Researcher: Which surface does this antibody Fv cover on its target, a HIT domain-containing protein from the Terrabacteria group? Here are the sequences.

Target: MSPTIPERIEAARAGANPTVVCRMPSGWVVLCDMQFLSGYCILLSDPPVPSLNDLSRSLRAEYLCDMAIVGDALMEVTGAYRINYAIAGNTDPYLHAHIVPRYLSEPEALRKGLPWSHPKEEMDTILFDAERDRPLMEKLREAIQKRL

Starting design: VH: DVQLQESGPSLVKPSQTLSLTCSVTGDFLVGRFLSWIRKFPGNRLEYMGYVMYTGETNYNPSLKSRISITRDTSKNQYYLDLNSVTTEDTATYYCANHTLEYWGQGTLVTVSA VL: DIVLTQSPATLSVTPGNSVSLSCRASQSVKVLLHWYQQKSHESPRLLIKAAKFRASGIPSRFSGSGSGTDFTLSINSVETEDFGMYFCQQDYDDDLTFGGGTKLEIK

Predicted starting complex, target first:
């Protein structure tokens, strides 16, 4: 992943980030660069802050509620049976949440693991594609916006 | 787009209640919180508090005994009531989203006999 | 309450020159310090969020720096539309506070 979180946000504000699904009160919803699990989203905090714990209690509540709304919208527009949420930041140290749909079509051995237990080759080769992913992104934007 | 607009009386007598309305359009970016801020003559800004969509509030401690911020979700309107006003409450009143990125245009309220 | 102290209170500058405005917090706010411009009869305009990130539509002559307790807003090559009040604001906690402001005026 080449761009940093602040760079992705700057491009989003300029209308130059093709992965953007929509803006939410706490930040930007984008599709992840990897799409080995279709609909894998990231909520990018705007303003960029180092971690979840750097937000005030009220701003943190807004971010976490927005994250959950994205998950609800994903359940509506995909066939996911569960959403996995993860907030880390060890590599790019700006607050972002992974919001990952999980599918019964995943191999049984992998369904009980974290999303990133999927084969590295799969994660490296099944990537965001603006043309392929546009219909999902439009449905997801609409599902998010009606829940705001 | 988000638009916020303050409305209410421009003149209030001392000891009465100052009551203002904030009307919001395009509200998916306002989020779950709405804030009130005031600017005194002399260019001092004071954060007054917020209300959440649940009705929960957090008020500036200096105002806590006199302030009420509420919401009518059916009208997408937010209300500020400030009780027992004095001439020291003369200010321009603003509503804004919680990150203070989107502001109303402000309304001047004068407290005078 | 977290007190924000801005200095100087007034700054006179000839257009084309550069200036720096200071904001000092009474305790660390990490990077949760924001800068606003307010001209006469206008609403505050967000300039810089989280110490150093320009808000949408803000010219590149505005920049911010600092963390913890000491923050700076810099205006490179001041233009005539830049005169007015400048405020810092913290939201490190839910009791948001503003600095007392710096008036930027023509010399």

Modeller: It covers a proline-rich loop beginning at Asp46, the helix carrying Ser58, Glu62 and Asp66, and neighbouring patches around Arg23 and Leu148. Binder residues take H: for the heavy chain or L: for the light, target residues have no prefix, and numbering is sequential along each chain. All structures and binding outcomes here are computed predictions, not measurements.

Researcher: What does H:p.Arg32Leu do? This CDR-H1 arginine forms salt bridges with Glu62 and Asp66, hydrogen-bonds to Glu62 through its backbone and rests against Cys65.

Modeller: Computed binding goes down. Leucine keeps the backbone bond and touches Glu62 and Cys65, but the salt bridges disappear. Hydrophobic contact seems a poor substitute for positive charge beside these acids.

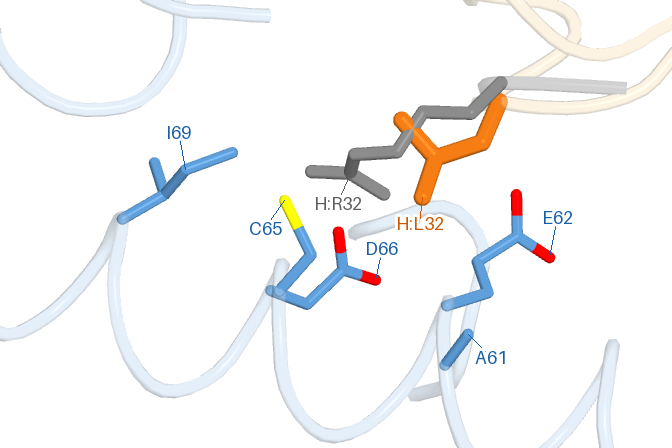
H:p.Arg32Leu near Glu62, Cys65 and Asp66, with the old side chain gray, the new one orange and target residues blue. Here and below, any dashes link polar atoms that lie close in one sampled model; the description keeps to bonds found in a majority of the models.

Researcher: And H:p.Tyr53Arg, in CDR-H2, where the tyrosine has no consistent contact with the target?

Modeller: The predicted effect is positive, and this mutant becomes the current lead. The arginine only grazes Leu148, so the contacts leave the gain unexplained.

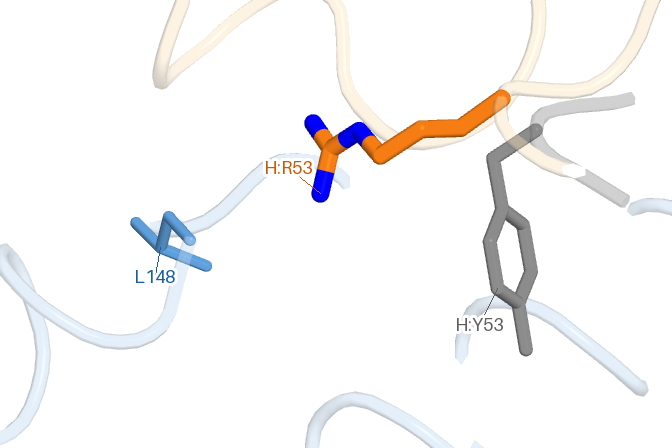
H:p.Tyr53Arg with the target's Leu148.

Researcher: What about H:p.Phe28Leu with L:p.Tyr92Lys? The CDR-H1 phenylalanine lies against Leu148, while the CDR-L3 tyrosine just brushes Ser56.

Modeller: Together they are expected to reduce affinity, and neither is kept. H:Leu28 still meets Leu148, and L:Lys92 finds no lasting partner. These small contact changes do not reveal which edit is responsible.

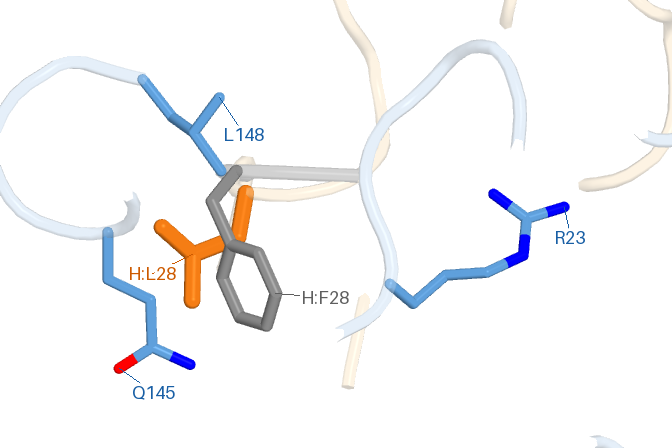
H:p.Phe28Leu with Arg23, Gln145 and Leu148.

Researcher: How does L:p.Lys49Arg fare? This framework lysine pairs with Asp46 and touches Pro47, close to the positive charges of Arg13 and Arg23.

Modeller: It is predicted to destabilize the complex severely. Arginine keeps Pro47 but loses the Asp46 salt bridge. L:Lys30 adds contact with Asp54, yet H:Leu29 leaves Met24, and H:Tyr50 and H:His98 no longer press against Ser58. In this background, the larger charged group may shift how the whole Fv sits.

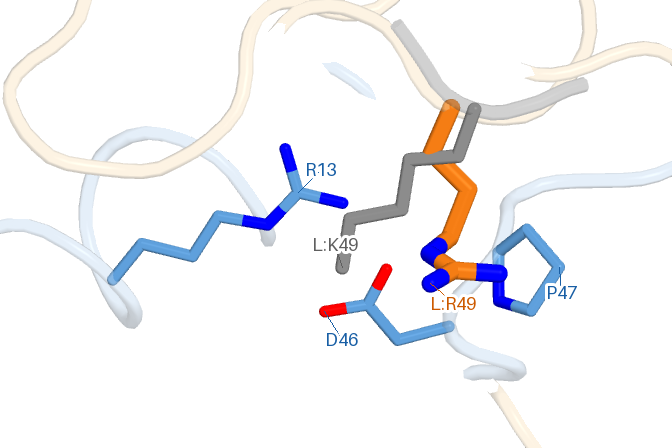
L:p.Lys49Arg with Arg13, Asp46 and Pro47.

Researcher: In CDR-L3, L:Asp93 makes only glancing contact with Ser56. What happens with L:p.Asp93Pro?

Modeller: Computed binding falls, so the current lead stands. Proline makes a backbone-to-backbone hydrogen bond with Arg57, and CDR-L1 gains contacts with Val49, Asp54 and Ser56. However, neighbouring L:Asp94 loses its hydrogen bonds to Ser58. Proline restricts the backbone, and may turn that aspartate away from its partner.

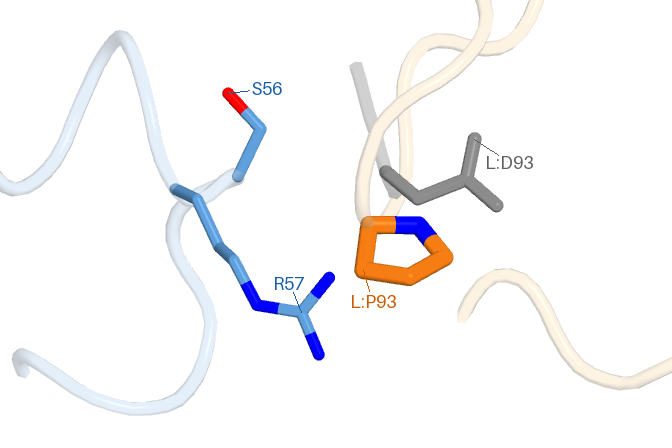
L:p.Asp93Pro with Ser56 and Arg57.

Researcher: Back at the arginine that pairs with Glu62 and Asp66, what comes of H:p.Arg32Phe?

Modeller: The predicted effect is strongly negative. Phenylalanine holds no stable contact, H:His98 trades Ser58 for Glu62, and H:Leu29 loses Met24. As with leucine, removing the charge probably costs an anchor, and the rigid ring may also fit less easily.

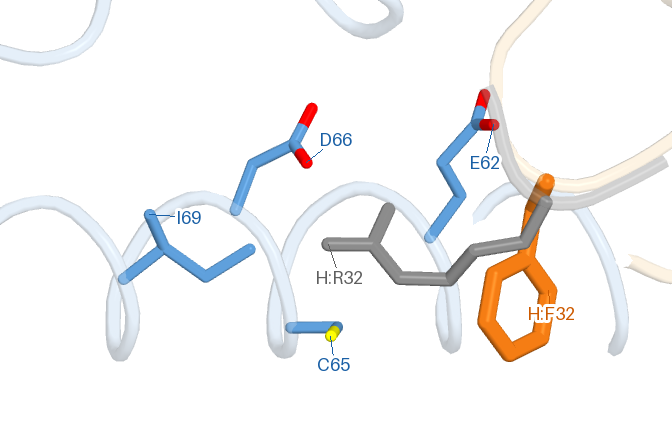
H:p.Arg32Phe with Glu62, Cys65, Asp66 and Ile69.

Researcher: Take L:p.Ala50Glu with L:p.Ser56Thr, both in CDR-L2. The alanine sits against Pro47, and the serine lightly touches Arg13.

Modeller: This mutant is expected to reduce affinity greatly, and it has no reliable modelled placement on the target. Glutamate might be too large and charged for a spot beside Pro47 and near Asp46, but its effect cannot be separated from the threonine's.

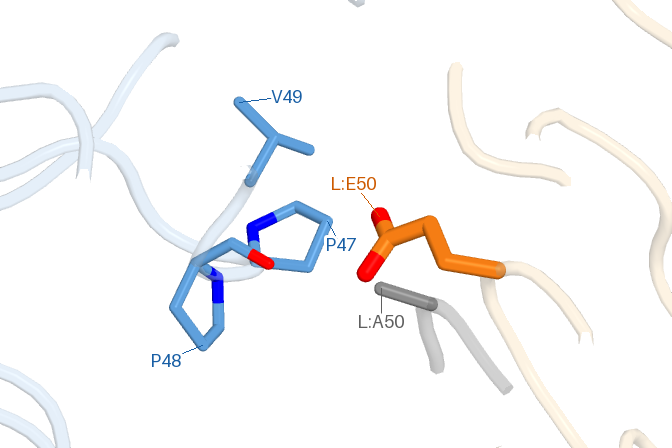
L:p.Ala50Glu with Pro47, Pro48 and Val49.

Researcher: What of H:p.Phe28Ser with L:p.Asp91Trp? The phenylalanine contacts Leu148, and the CDR-L3 aspartate skims Ser56 and Leu59.

Modeller: Computed binding drops sharply. H:Ser28 still reaches Leu148, and L:Trp91 settles against Leu59. The bulky tryptophan could crowd its surroundings, though the contacts show no clear cause and either edit may contribute.

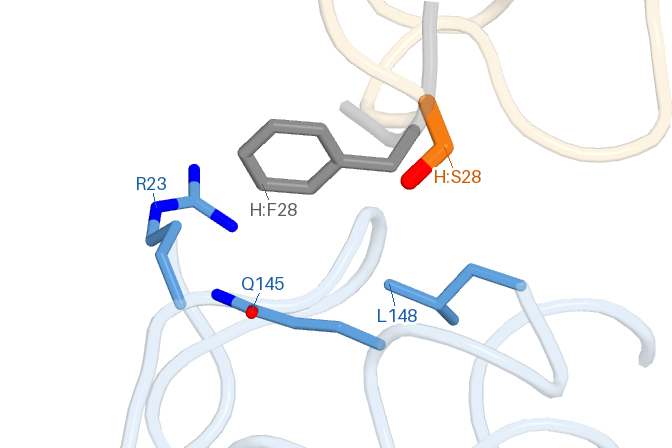
H:p.Phe28Ser with Arg23, Gln145 and Leu148.

Researcher: In CDR-H3, H:His98 hydrogen-bonds to Ser58 and nestles against it and Leu59. What does H:p.His98Tyr give?

Modeller: A large predicted destabilization of the complex, with no dependable binding arrangement. Tyrosine is longer and puts its polar group elsewhere, so it probably cannot reproduce histidine's fit at Ser58.

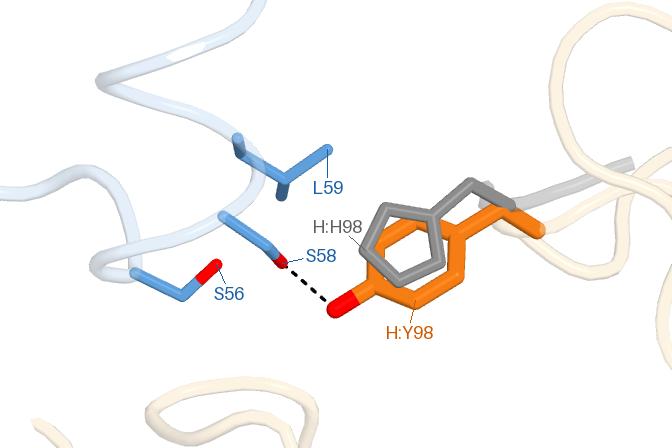
H:p.His98Tyr with Ser56, Ser58 and Leu59.

Researcher: How about H:p.Thr99Val with L:p.Asp94Tyr? The CDR-H3 threonine hardly reaches Leu59, while the CDR-L3 aspartate hydrogen-bonds to the side chain and backbone of Ser58.

Modeller: Their predicted effect is heavily negative, and the docking becomes uncertain. A carboxylate is well suited to accepting hydrogen bonds near the start of a helix, where Ser58 lies. Losing it is a plausible cause, although the valine edit is not ruled out.

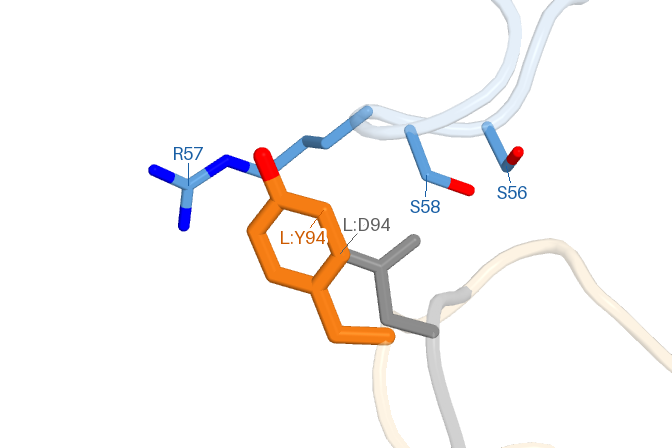
L:p.Asp94Tyr with Ser56, Arg57 and Ser58.

Researcher: In CDR-L1, L:Leu32 leans on Asp54. What follows from L:p.Leu32Met?

Modeller: Computed binding goes up, so the current lead now carries L:Met32 alongside H:Arg53. Methionine contacts Val49 instead of Asp54. Its flexible, unbranched side chain seems to reach a hydrophobic partner that suits it better than an acid.

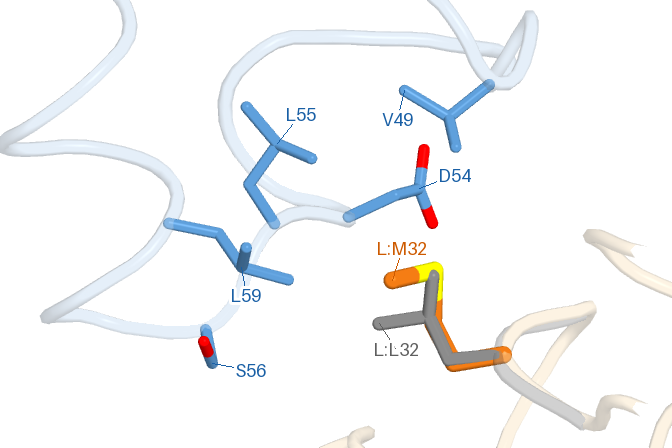
L:p.Leu32Met with Val49, Asp54 and Leu59.

Researcher: And L:p.Lys49Asn? In the current lead, that lysine still pairs with Asp46 and touches Pro47, with Arg13 nearby.

Modeller: Computed binding is essentially unchanged, and the edit is not kept. Asparagine hydrogen-bonds to Arg13 and Asp46 and retains Pro47. Elsewhere, L:Ala50 moves from Pro47 to Pro48, L:Lys52 bonds to Tyr94, and H:Phe28 reaches Gln145. New hydrogen bonds and relief from charge repulsion may roughly offset the lost salt bridge.

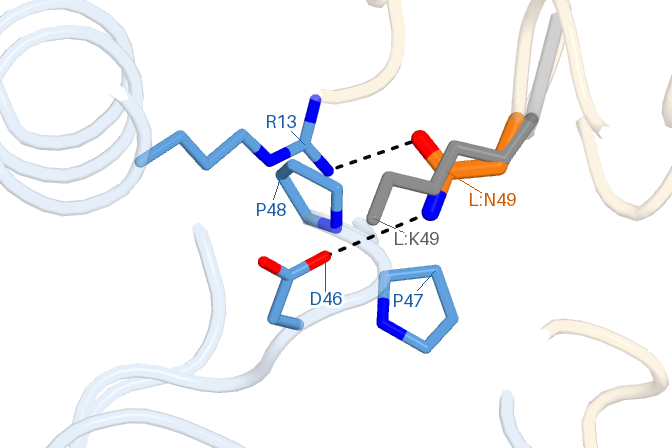
L:p.Lys49Asn with Arg13, Asp46 and Pro47.

Researcher: What happens when H:p.Leu29Trp accompanies L:p.Asp94Tyr? The CDR-H1 leucine lies against Arg23 and Met24, and the aspartate hydrogen-bonds to Ser56 and Ser58.

Modeller: The pair is expected to reduce affinity drastically, leaving no trustworthy model of the complex. Both mutants containing L:Tyr94 behave this way, which casts suspicion on it, but it never appears alone. Tryptophan could also be too big for the leucine's place.

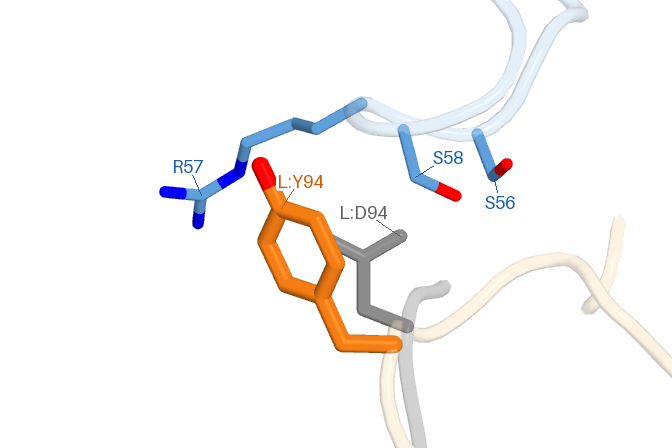
L:p.Asp94Tyr with Ser56, Arg57 and Ser58.

Researcher: What about H:p.Phe28Asn with L:p.Lys49Arg? The phenylalanine touches Leu148, and the lysine meets Asp46 and Pro47 near Arg13.

Modeller: This combination is predicted to stabilize the complex, and both edits join the current lead. H:Asn28 stays against Leu148. L:Arg49 keeps Asp46 and Pro47 and now lies against Arg13, despite their like charges. L:Ala50 loses Pro47, but H:Glu101 gains a salt bridge with Arg13, L:Ser56 hydrogen-bonds to Arg13, and H:Tyr102 bonds to Arg23.

Those added partners may make the clustered positive charge tolerable. The same arginine edit lowers computed binding sharply without L:Met32 and H:Asn28, so its effect probably depends on context, and neither new edit can take sole credit.

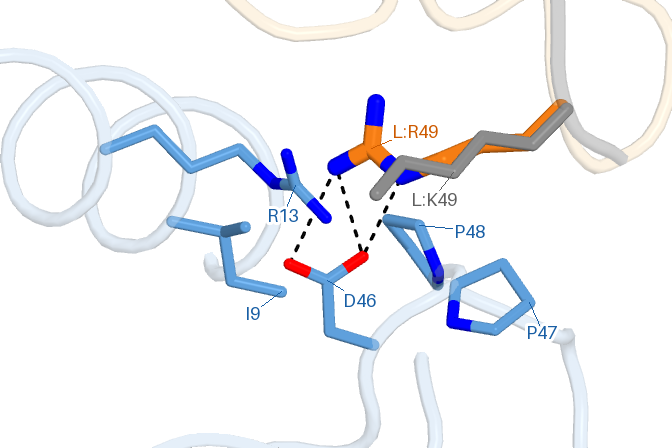
L:p.Lys49Arg with Arg13, Asp46 and Pro47.

Researcher: Which design is best overall?

Modeller: That last mutant, combining H:p.Phe28Asn, H:p.Tyr53Arg, L:p.Leu32Met and L:p.Lys49Arg. Its computed binding is far above the starting design's, and its interface is modelled with confidence.

Final design: VH: DVQLQESGPSLVKPSQTLSLTCSVTGDNLVGRFLSWIRKFPGNRLEYMGYVMRTGETNYNPSLKSRISITRDTSKNQYYLDLNSVTTEDTATYYCANHTLEYWGQGTLVTVSA VL: DIVLTQSPATLSVTPGNSVSLSCRASQSVKVMLHWYQQKSHESPRLLIRAAKFRASGIPSRFSGSGSGTDFTLSINSVETEDFGMYFCQQDYDDDLTFGGGTKLEIK

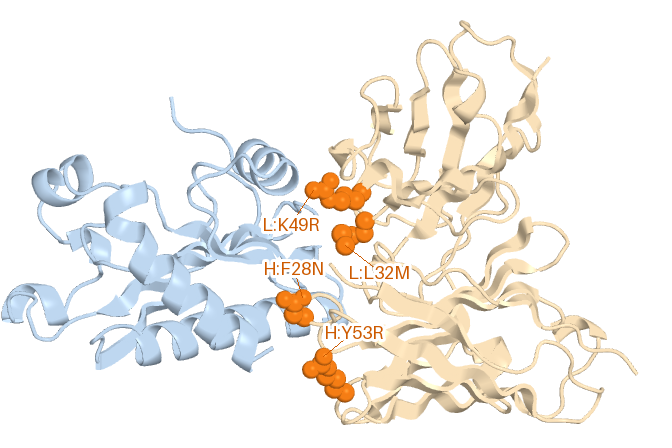
The whole final complex, with the target pale blue, the binder pale orange and side chains that differ from the start as orange spheres.

Researcher: So what does this target want from a binder?

Modeller: The predictions favor a positive side chain at H:Arg32 for Glu62 and Asp66, and compact hydrogen-bonding groups at H:His98 and L:Asp94 around Ser58. They favor flexible hydrophobic contact from L:Met32 to Val49 and, for unclear reasons, H:Arg53. Leu148 does not appear to need an aromatic partner.

Beside Asp46, lysine and asparagine serve about equally at L:49. Arginine is favored only in the final combination, where H:Glu101, H:Tyr102 and L:Ser56 engage Arg13 and Arg23.

The predictions argue against hydrophobic replacements for H:Arg32, proline at L:93 and tyrosine at H:98. More tentatively, since the evidence comes from paired edits, they disfavor large rings at H:29, L:91 and L:94, and glutamate at L:50.